Changing a nanobody against an OB-fold protein

The target is an OB-fold domain-containing protein from an Alcaligenaceae bacterium.

Target sequence: MPENDLFQSDPYVVAHPRALPFWEASERDCLLLPRCTSCGNAHWYPRSFCPHCHAENIVWRKASGQGHIYASSALRWRGEQYIVAYITLEEGPVMLTNIVECSIEQAAIGEPVAVQFVRIGRGRKVPVFGLNSR

Starting nanobody, numbered sequentially along the chain: QVQLQESGGGLVQAGGSLRLSCAASGSIFEDLDFGWYRQAPGKQRELVAVIGFILIMYADSVKGRFTISRDNAKNTVYLQMDSLRPEDTAVYYCNAMDTGYRVQEYWGQGTQVTVSS

Predicted structure:
Amino acid sequence: MPENDLFQSDPYVVAHPRALPFWEASERDCLLLPRCTSCGNAHWYPRSFCPHCHAENIVWRKASGQGHIYASSALRWRGEQYIVAYITLEEGPVMLTNIVECSIEQAAIGEPVAVQFVRIGRGRKVPVFGLNSR
Amino acid sequence: QVQLQESGGGLVQAGGSLRLSCAASGSIFEDLDFGWYRQAPGKQRELVAVIGFILIMYADSVKGRFTISRDNAKNTVYLQMDSLRPEDTAVYYCNAMDTGYRVQEYWGQGTQVTVSS
Repeated sequence: MPENDLFQSDPYVVAHPRALPFWEASERDCLLLPRCTSCGNAHWYPRSFCPHCHAENIVWRKASGQGHIYASSALRWRGEQYIVAYITLEEGPVMLTNIVECSIEQAAIGEPVAVQFVRIGRGRKVPVFGLNSR
Repeated sequence: QVQLQESGGGLVQAGGSLRLSCAASGSIFEDLDFGWYRQAPGKQRELVAVIGFILIMYADSVKGRFTISRDNAKNTVYLQMDSLRPEDTAVYYCNAMDTGYRVQEYWGQGTQVTVSS
């Protein structure tokens, strides 16, 4: 069975049609950010105008996938650790997602992280972050 | 410059339900991440649920009983709390994070939830 046969009906994919490029790129393990071509700034959430300068010439650009932890909170279940975090991306924007494959003690504010992609069920892939090799 | 106002708290018997509301004003609602936190007497504030662009997540203690949702038309975030237990007794706070231009965090004043046995 196809691994993503529910992609086109995934609630997160269908909720924001303007963001379809983001989700399509995530299927290819590529992080995209919207960027204004008038002022050069990246931003997050996707929108029709630049929140920095209000211009409407927005393009999608590949992001480095690098960032650092702005804030994190740990959730635990039966010895499993799940970390919710705000990540400051190298390009500037802050993104809410998970940090994986580490403990909350290792996921300290300011720690460098890099993107990886995980599939949610049979729907979308999502960007999550892991600590850079240490 | 976002203002958050919680409502819907109160006294309820164990096993009952409440729906908390968080009305937001003063910014573009659709551009915010939202969370619910709670603080019981003598304890630290803890994350209950968060709703963002990429994901929705719940604390383990409430998963399957609580549901976070947002209504963009009403500029309101909800926390539906089902199968309430005495240990859910706390002040519940709405949180919003604006990450679009400059990182800015906002908190509501809180609403009391009391679950009697």

All structures and binding outcomes here are computed predictions, and none has been measured.

The first variant is T99Y, in CDR3, where the threonine rests against target Y86 and V94 and hydrogen-bonds to the V94 backbone. Predicted affinity falls sharply. No reliable pose emerges, so one can only infer that tyrosine is too bulky here. The starting design remains the reference, the best design so far.

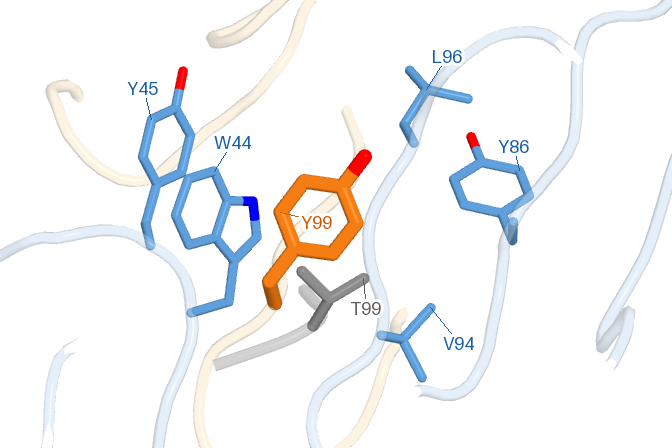
T99Y near target Y86 and V94, with the old side chain gray, the new one orange and target residues blue. Each close-up shows one of several predicted models, with close polar atoms joined by dashes; the discussion ignores those that don't recur across predictions.

L32A shortens a CDR1 residue whose backbone hydrogen-bonds to target Y45. Computed binding is essentially unchanged. Alanine keeps the bond, which needs no particular side chain, but the change is not carried forward.

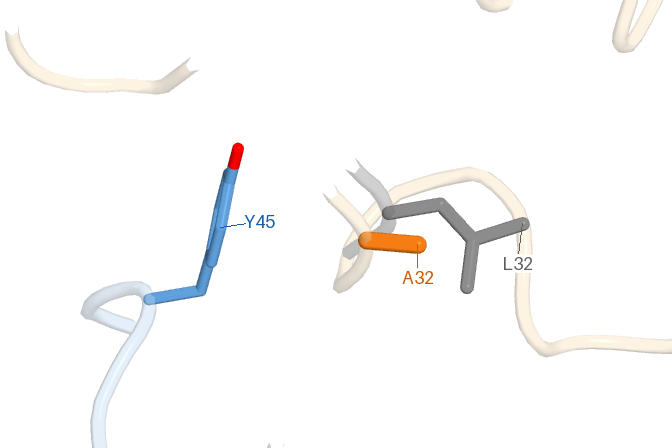
L32A beside target Y45.

D33V replaces a CDR1 aspartate that hydrogen-bonds to target Y45 and lies against Y45, Y86 and L96. The variant is predicted to bind worse and is dropped. Valine still touches Y86 and L96 but loses Y45, while binder M57 leaves target L75. Despite its hydrophobic neighbours, this position probably benefits from a side chain that can hydrogen-bond.

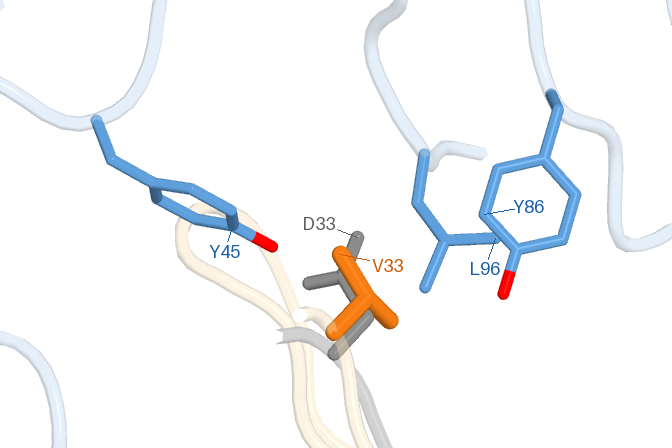
D33V with target Y45, Y86 and L96.

F34V changes a CDR1 residue with no steady target contact. The modelled interface improves, making this the new reference. Valine makes no steady contact either, but other binder residues rearrange: L47 gains target V84, L55 trades T97 for V126, and M57 trades L75 for L96. D33 loses its bond to target Y45, so that particular bond is dispensable. The benefit seems indirect, perhaps from the way the loops settle around a smaller side chain.

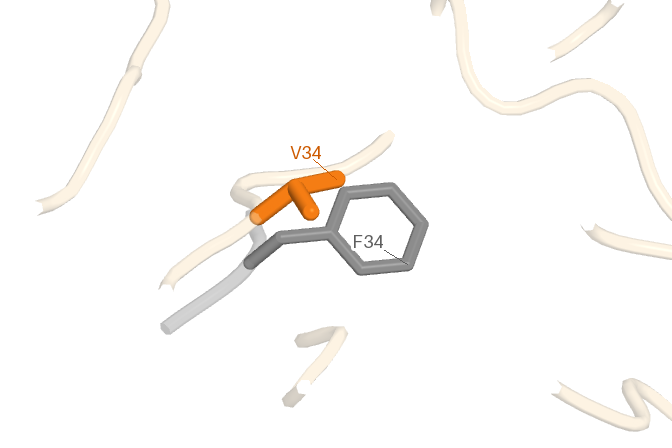
F34V, with no target residue close enough to draw.

I54G/I56L alters CDR2. Binder I54 nestles against target W44, M95, V126 and P127, with a backbone bond to R124, while I56 touches Y12 and bonds to it through the backbone. Computed binding goes down steeply, and the pair is discarded. Glycine keeps only the R124 bond, and leucine hardly reaches Y12. Emptying a hydrophobic pocket is a likely cost, although either change could contribute.

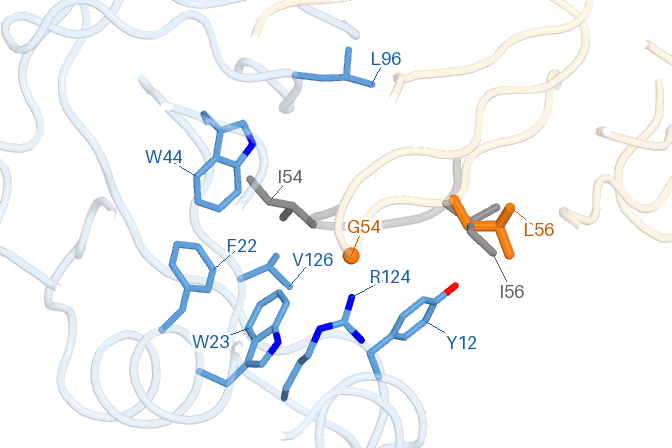
I54G/I56L among target Y12, W44, R124 and V126.

D33Y/Y58W replaces the aspartate lying against target Y45, Y86 and L96, along with a CDR2 tyrosine that grazes L75. Predicted affinity holds about level, so the reference stays. In a shifted pose, Y33 hydrogen-bonds to target W44 and contacts Y86, M95 and L96, and W58 meets W77. Binder L55 and M57 lose hydrophobic contacts, which may offset these gains.

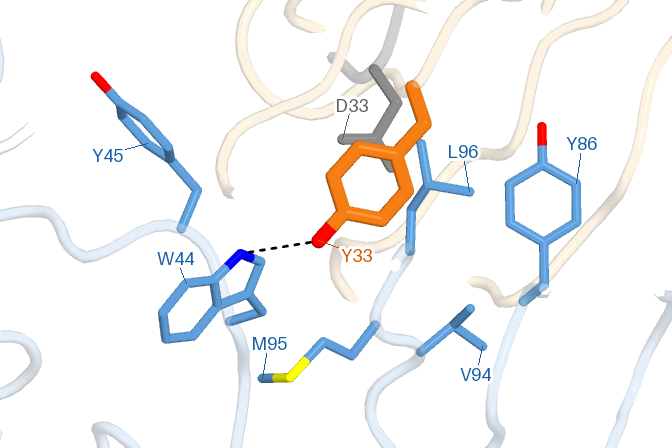
D33Y with target W44, Y86, M95 and L96.

G52R/L55S changes a CDR2 glycine lying just within reach of target Y12, Y45 and L96, and a leucine that contacts V126. This variant is predicted to bind far worse and is set aside. It has no dependable pose to interpret. Arginine may not fit where glycine sat, and serine gives up a hydrophobic surface, but the two effects cannot be separated.

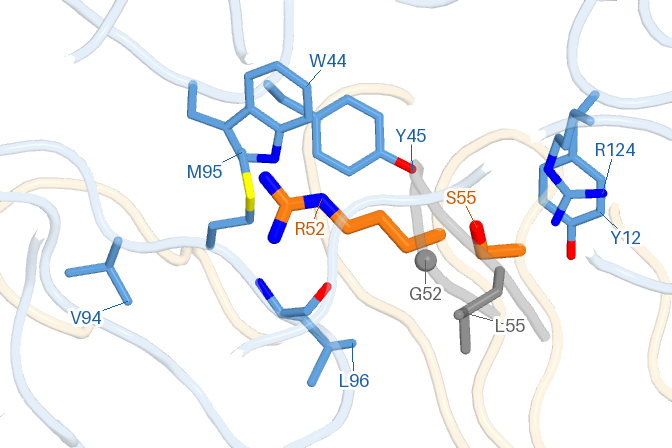
G52R/L55S laid onto the earlier pose, near target Y12, Y45 and L96.

D33E/Y58E returns to the aspartate against target Y45, Y86 and L96 and the tyrosine grazing L75. Computed binding goes up, and the pair enters the reference. E33 hydrogen-bonds to target W44 and the L96 backbone, bonds to Y86 through its own backbone, and touches Y45 and L96. E58 only brushes W77. Elsewhere, binder Y37 and L47 gain target S73. Glutamate's extra carbon plausibly brings its carboxylate to partners that aspartate misses, though Y58E may share the credit.

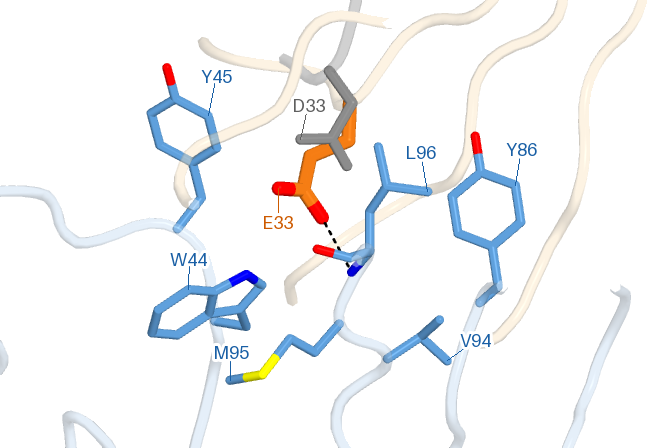
D33E with target W44, Y45, Y86 and L96.

G100L/V103P acts on CDR3, where the glycine skims target residues including W44, P51 and H52, and the valine sits against Y70 and V94. The modelled interface is no better or worse, and neither change is kept. Proline preserves the valine's contacts and leucine gains P51 and H52. However, binder T99 loses its packing and backbone bond with target W44, so the gain may simply be an exchange.

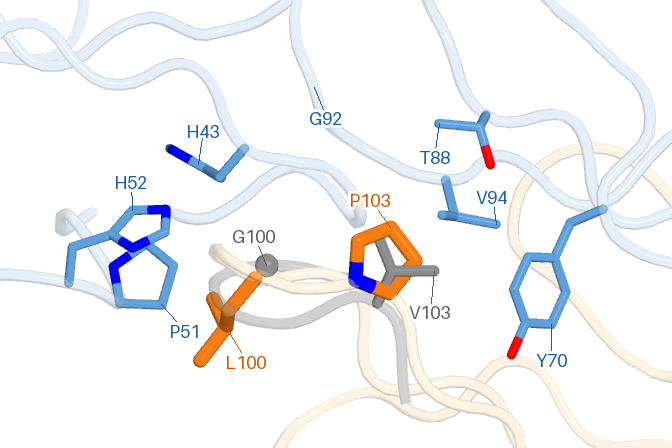
G100L/V103P near target P51, H52, Y70 and V94.

G100L/Y101Q pairs the same glycine change with replacement of a CDR3 tyrosine resting on target H52. Predicted affinity stays much the same, as does the reference. L100 again reaches P51 and H52, while Q101 has no steady contact. Binder T99 again loses target W44, suggesting that glycine at 100 helps the loop make that approach.

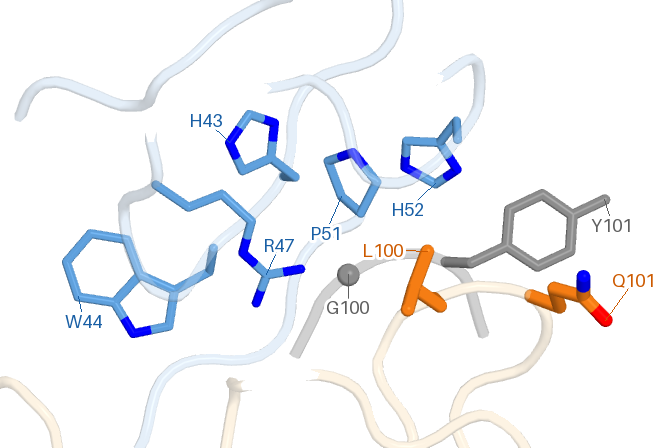
G100L/Y101Q near target W44, P51 and H52.

D31M/Y101Q replaces the tyrosine on target H52 and a CDR1 aspartate that originally formed a salt bridge with R47 but now only skims R47 and Y45. Predicted affinity rises, and this becomes the reference. M31 has no steady contact and Q101 scarcely touches H52. Instead, binder E30 forms a salt bridge with target R47, and binder L32 settles against Y45. Removing one acid may let its neighbour pair better with the arginine, but D31M was not tried alone.

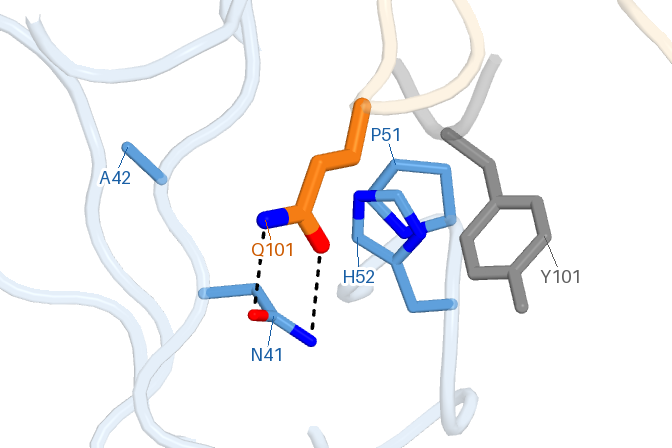
Y101Q near target P51 and H52.

M57I/Q104Y changes a CDR2 methionine lying across target L75, W77 and Y82, and a CDR3 glutamine at the edge of Y70. The modelled interface deteriorates badly, and the variant is dropped. I57 keeps Y82 but trades L75 and W77 for V84 and L96, and Y104 finds no steady partner. The binder's E30 salt bridge, L32 packing and E33 bond to target W44 also disappear. A branched side chain at 57 may seat the binder differently, though Q104Y could also be responsible.

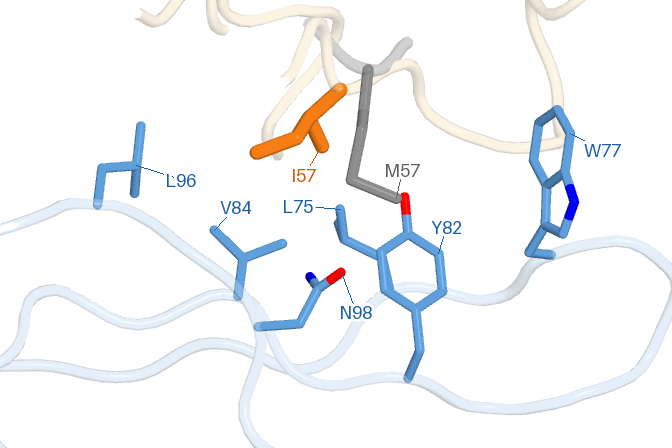
M57I among target L75, W77, Y82, V84 and L96.

L55R/I56K replaces a leucine against target L96 and T97 and an isoleucine whose backbone bonds to Y12. Computed binding goes down a long way, so the reference stands. The pose shifts, neither new residue holds a steady contact, and binder E30, L32 and Y37 lose interactions too. Two positive charges probably suit this largely hydrophobic surface poorly, especially with target R124 nearby.

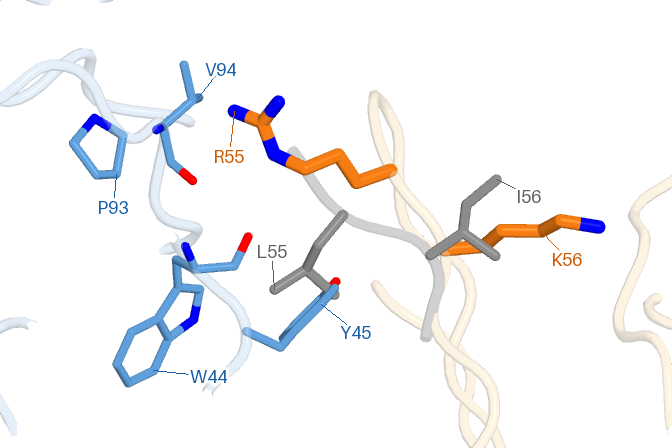
L55R/I56K, with the old binder laid onto the new pose, near target W44, Y45, P93 and V94.

E33V/Q101T changes the glutamate bonded to target W44, Y86 and L96, and the glutamine just touching H52. It is predicted to bind much worse and is not kept. T101 gains P51 and H52, but V33 merely rests on Y86 and L96, with all of the glutamate's hydrogen bonds gone. Since valine at 33 also lowered predicted affinity on its own, it is the likelier cause.

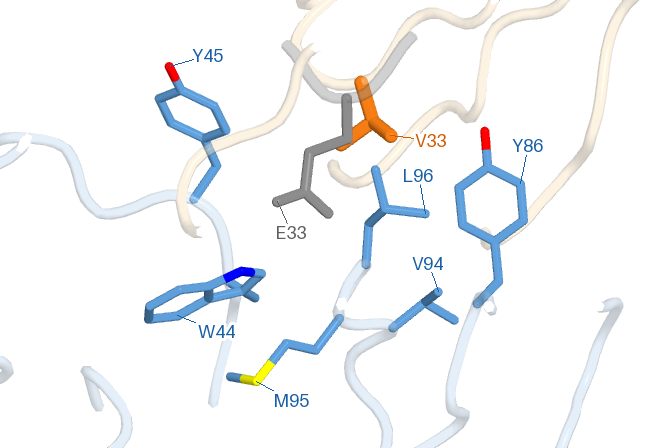
E33V with target W44, Y45, Y86 and L96.

I54Y/Q101H replaces the isoleucine among target W44, M95, T97, V126 and P127, and the glutamine near H52. Computed binding hardly moves, and the reference is retained. Y54 keeps most of that packing, adds W23 and hydrogen-bonds to T97 and the P127 backbone, but lacks the R124 bond. H101 engages target N41 and H52. The pocket appears to accept an aromatic ring, and the contacts do not fully explain why these additions bring no gain.

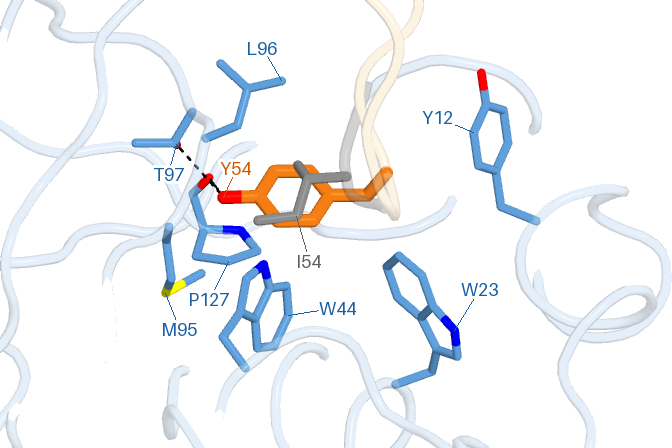
I54Y among target W23, W44, M95, T97 and P127.

The best design overall carries D31M/D33E/F34V/Y58E/Y101Q. It is predicted to bind far better than the starting nanobody, with a confidently modelled interface.

Final sequence: QVQLQESGGGLVQAGGSLRLSCAASGSIFEMLEVGWYRQAPGKQRELVAVIGFILIMEADSVKGRFTISRDNAKNTVYLQMDSLRPEDTAVYYCNAMDTGQRVQEYWGQGTQVTVSS

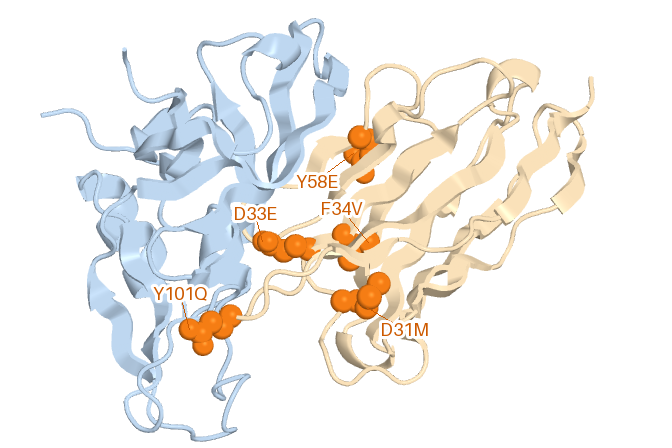
The final complex, with the target pale blue, the binder pale orange and side chains that differ from the start as orange spheres.

Against this target, the predictions favor a hydrophobic CDR2. Binder F53, never varied, sits among target F22, W23, W44, Y45 and P46. Position 54 appears to need a substantial side chain, isoleucine or tyrosine, against W44, M95 and V126. Leucine at 55 covers L96 and T97, and methionine at 57 spans L75, W77 and Y82. Framework residues extend the interface, with binder Y37 and L47 at target S73 and binder D60 along the R76 to G79 stretch.

In CDR1, the predictions favor glutamate at 33, reaching target W44 and the L96 backbone, binder E30 paired with target R47, and valine over phenylalanine at 34. In CDR3 they favor keeping the compact, polar T99 beside target W44, while positions 100, 101 and 103 are more tolerant. They argue against valine at 33, tyrosine at 99, and paired changes that strip CDR2 of hydrophobic bulk or add positive charge to it. Extra contacts at the rim near target H52 bring no predicted gain in these variants.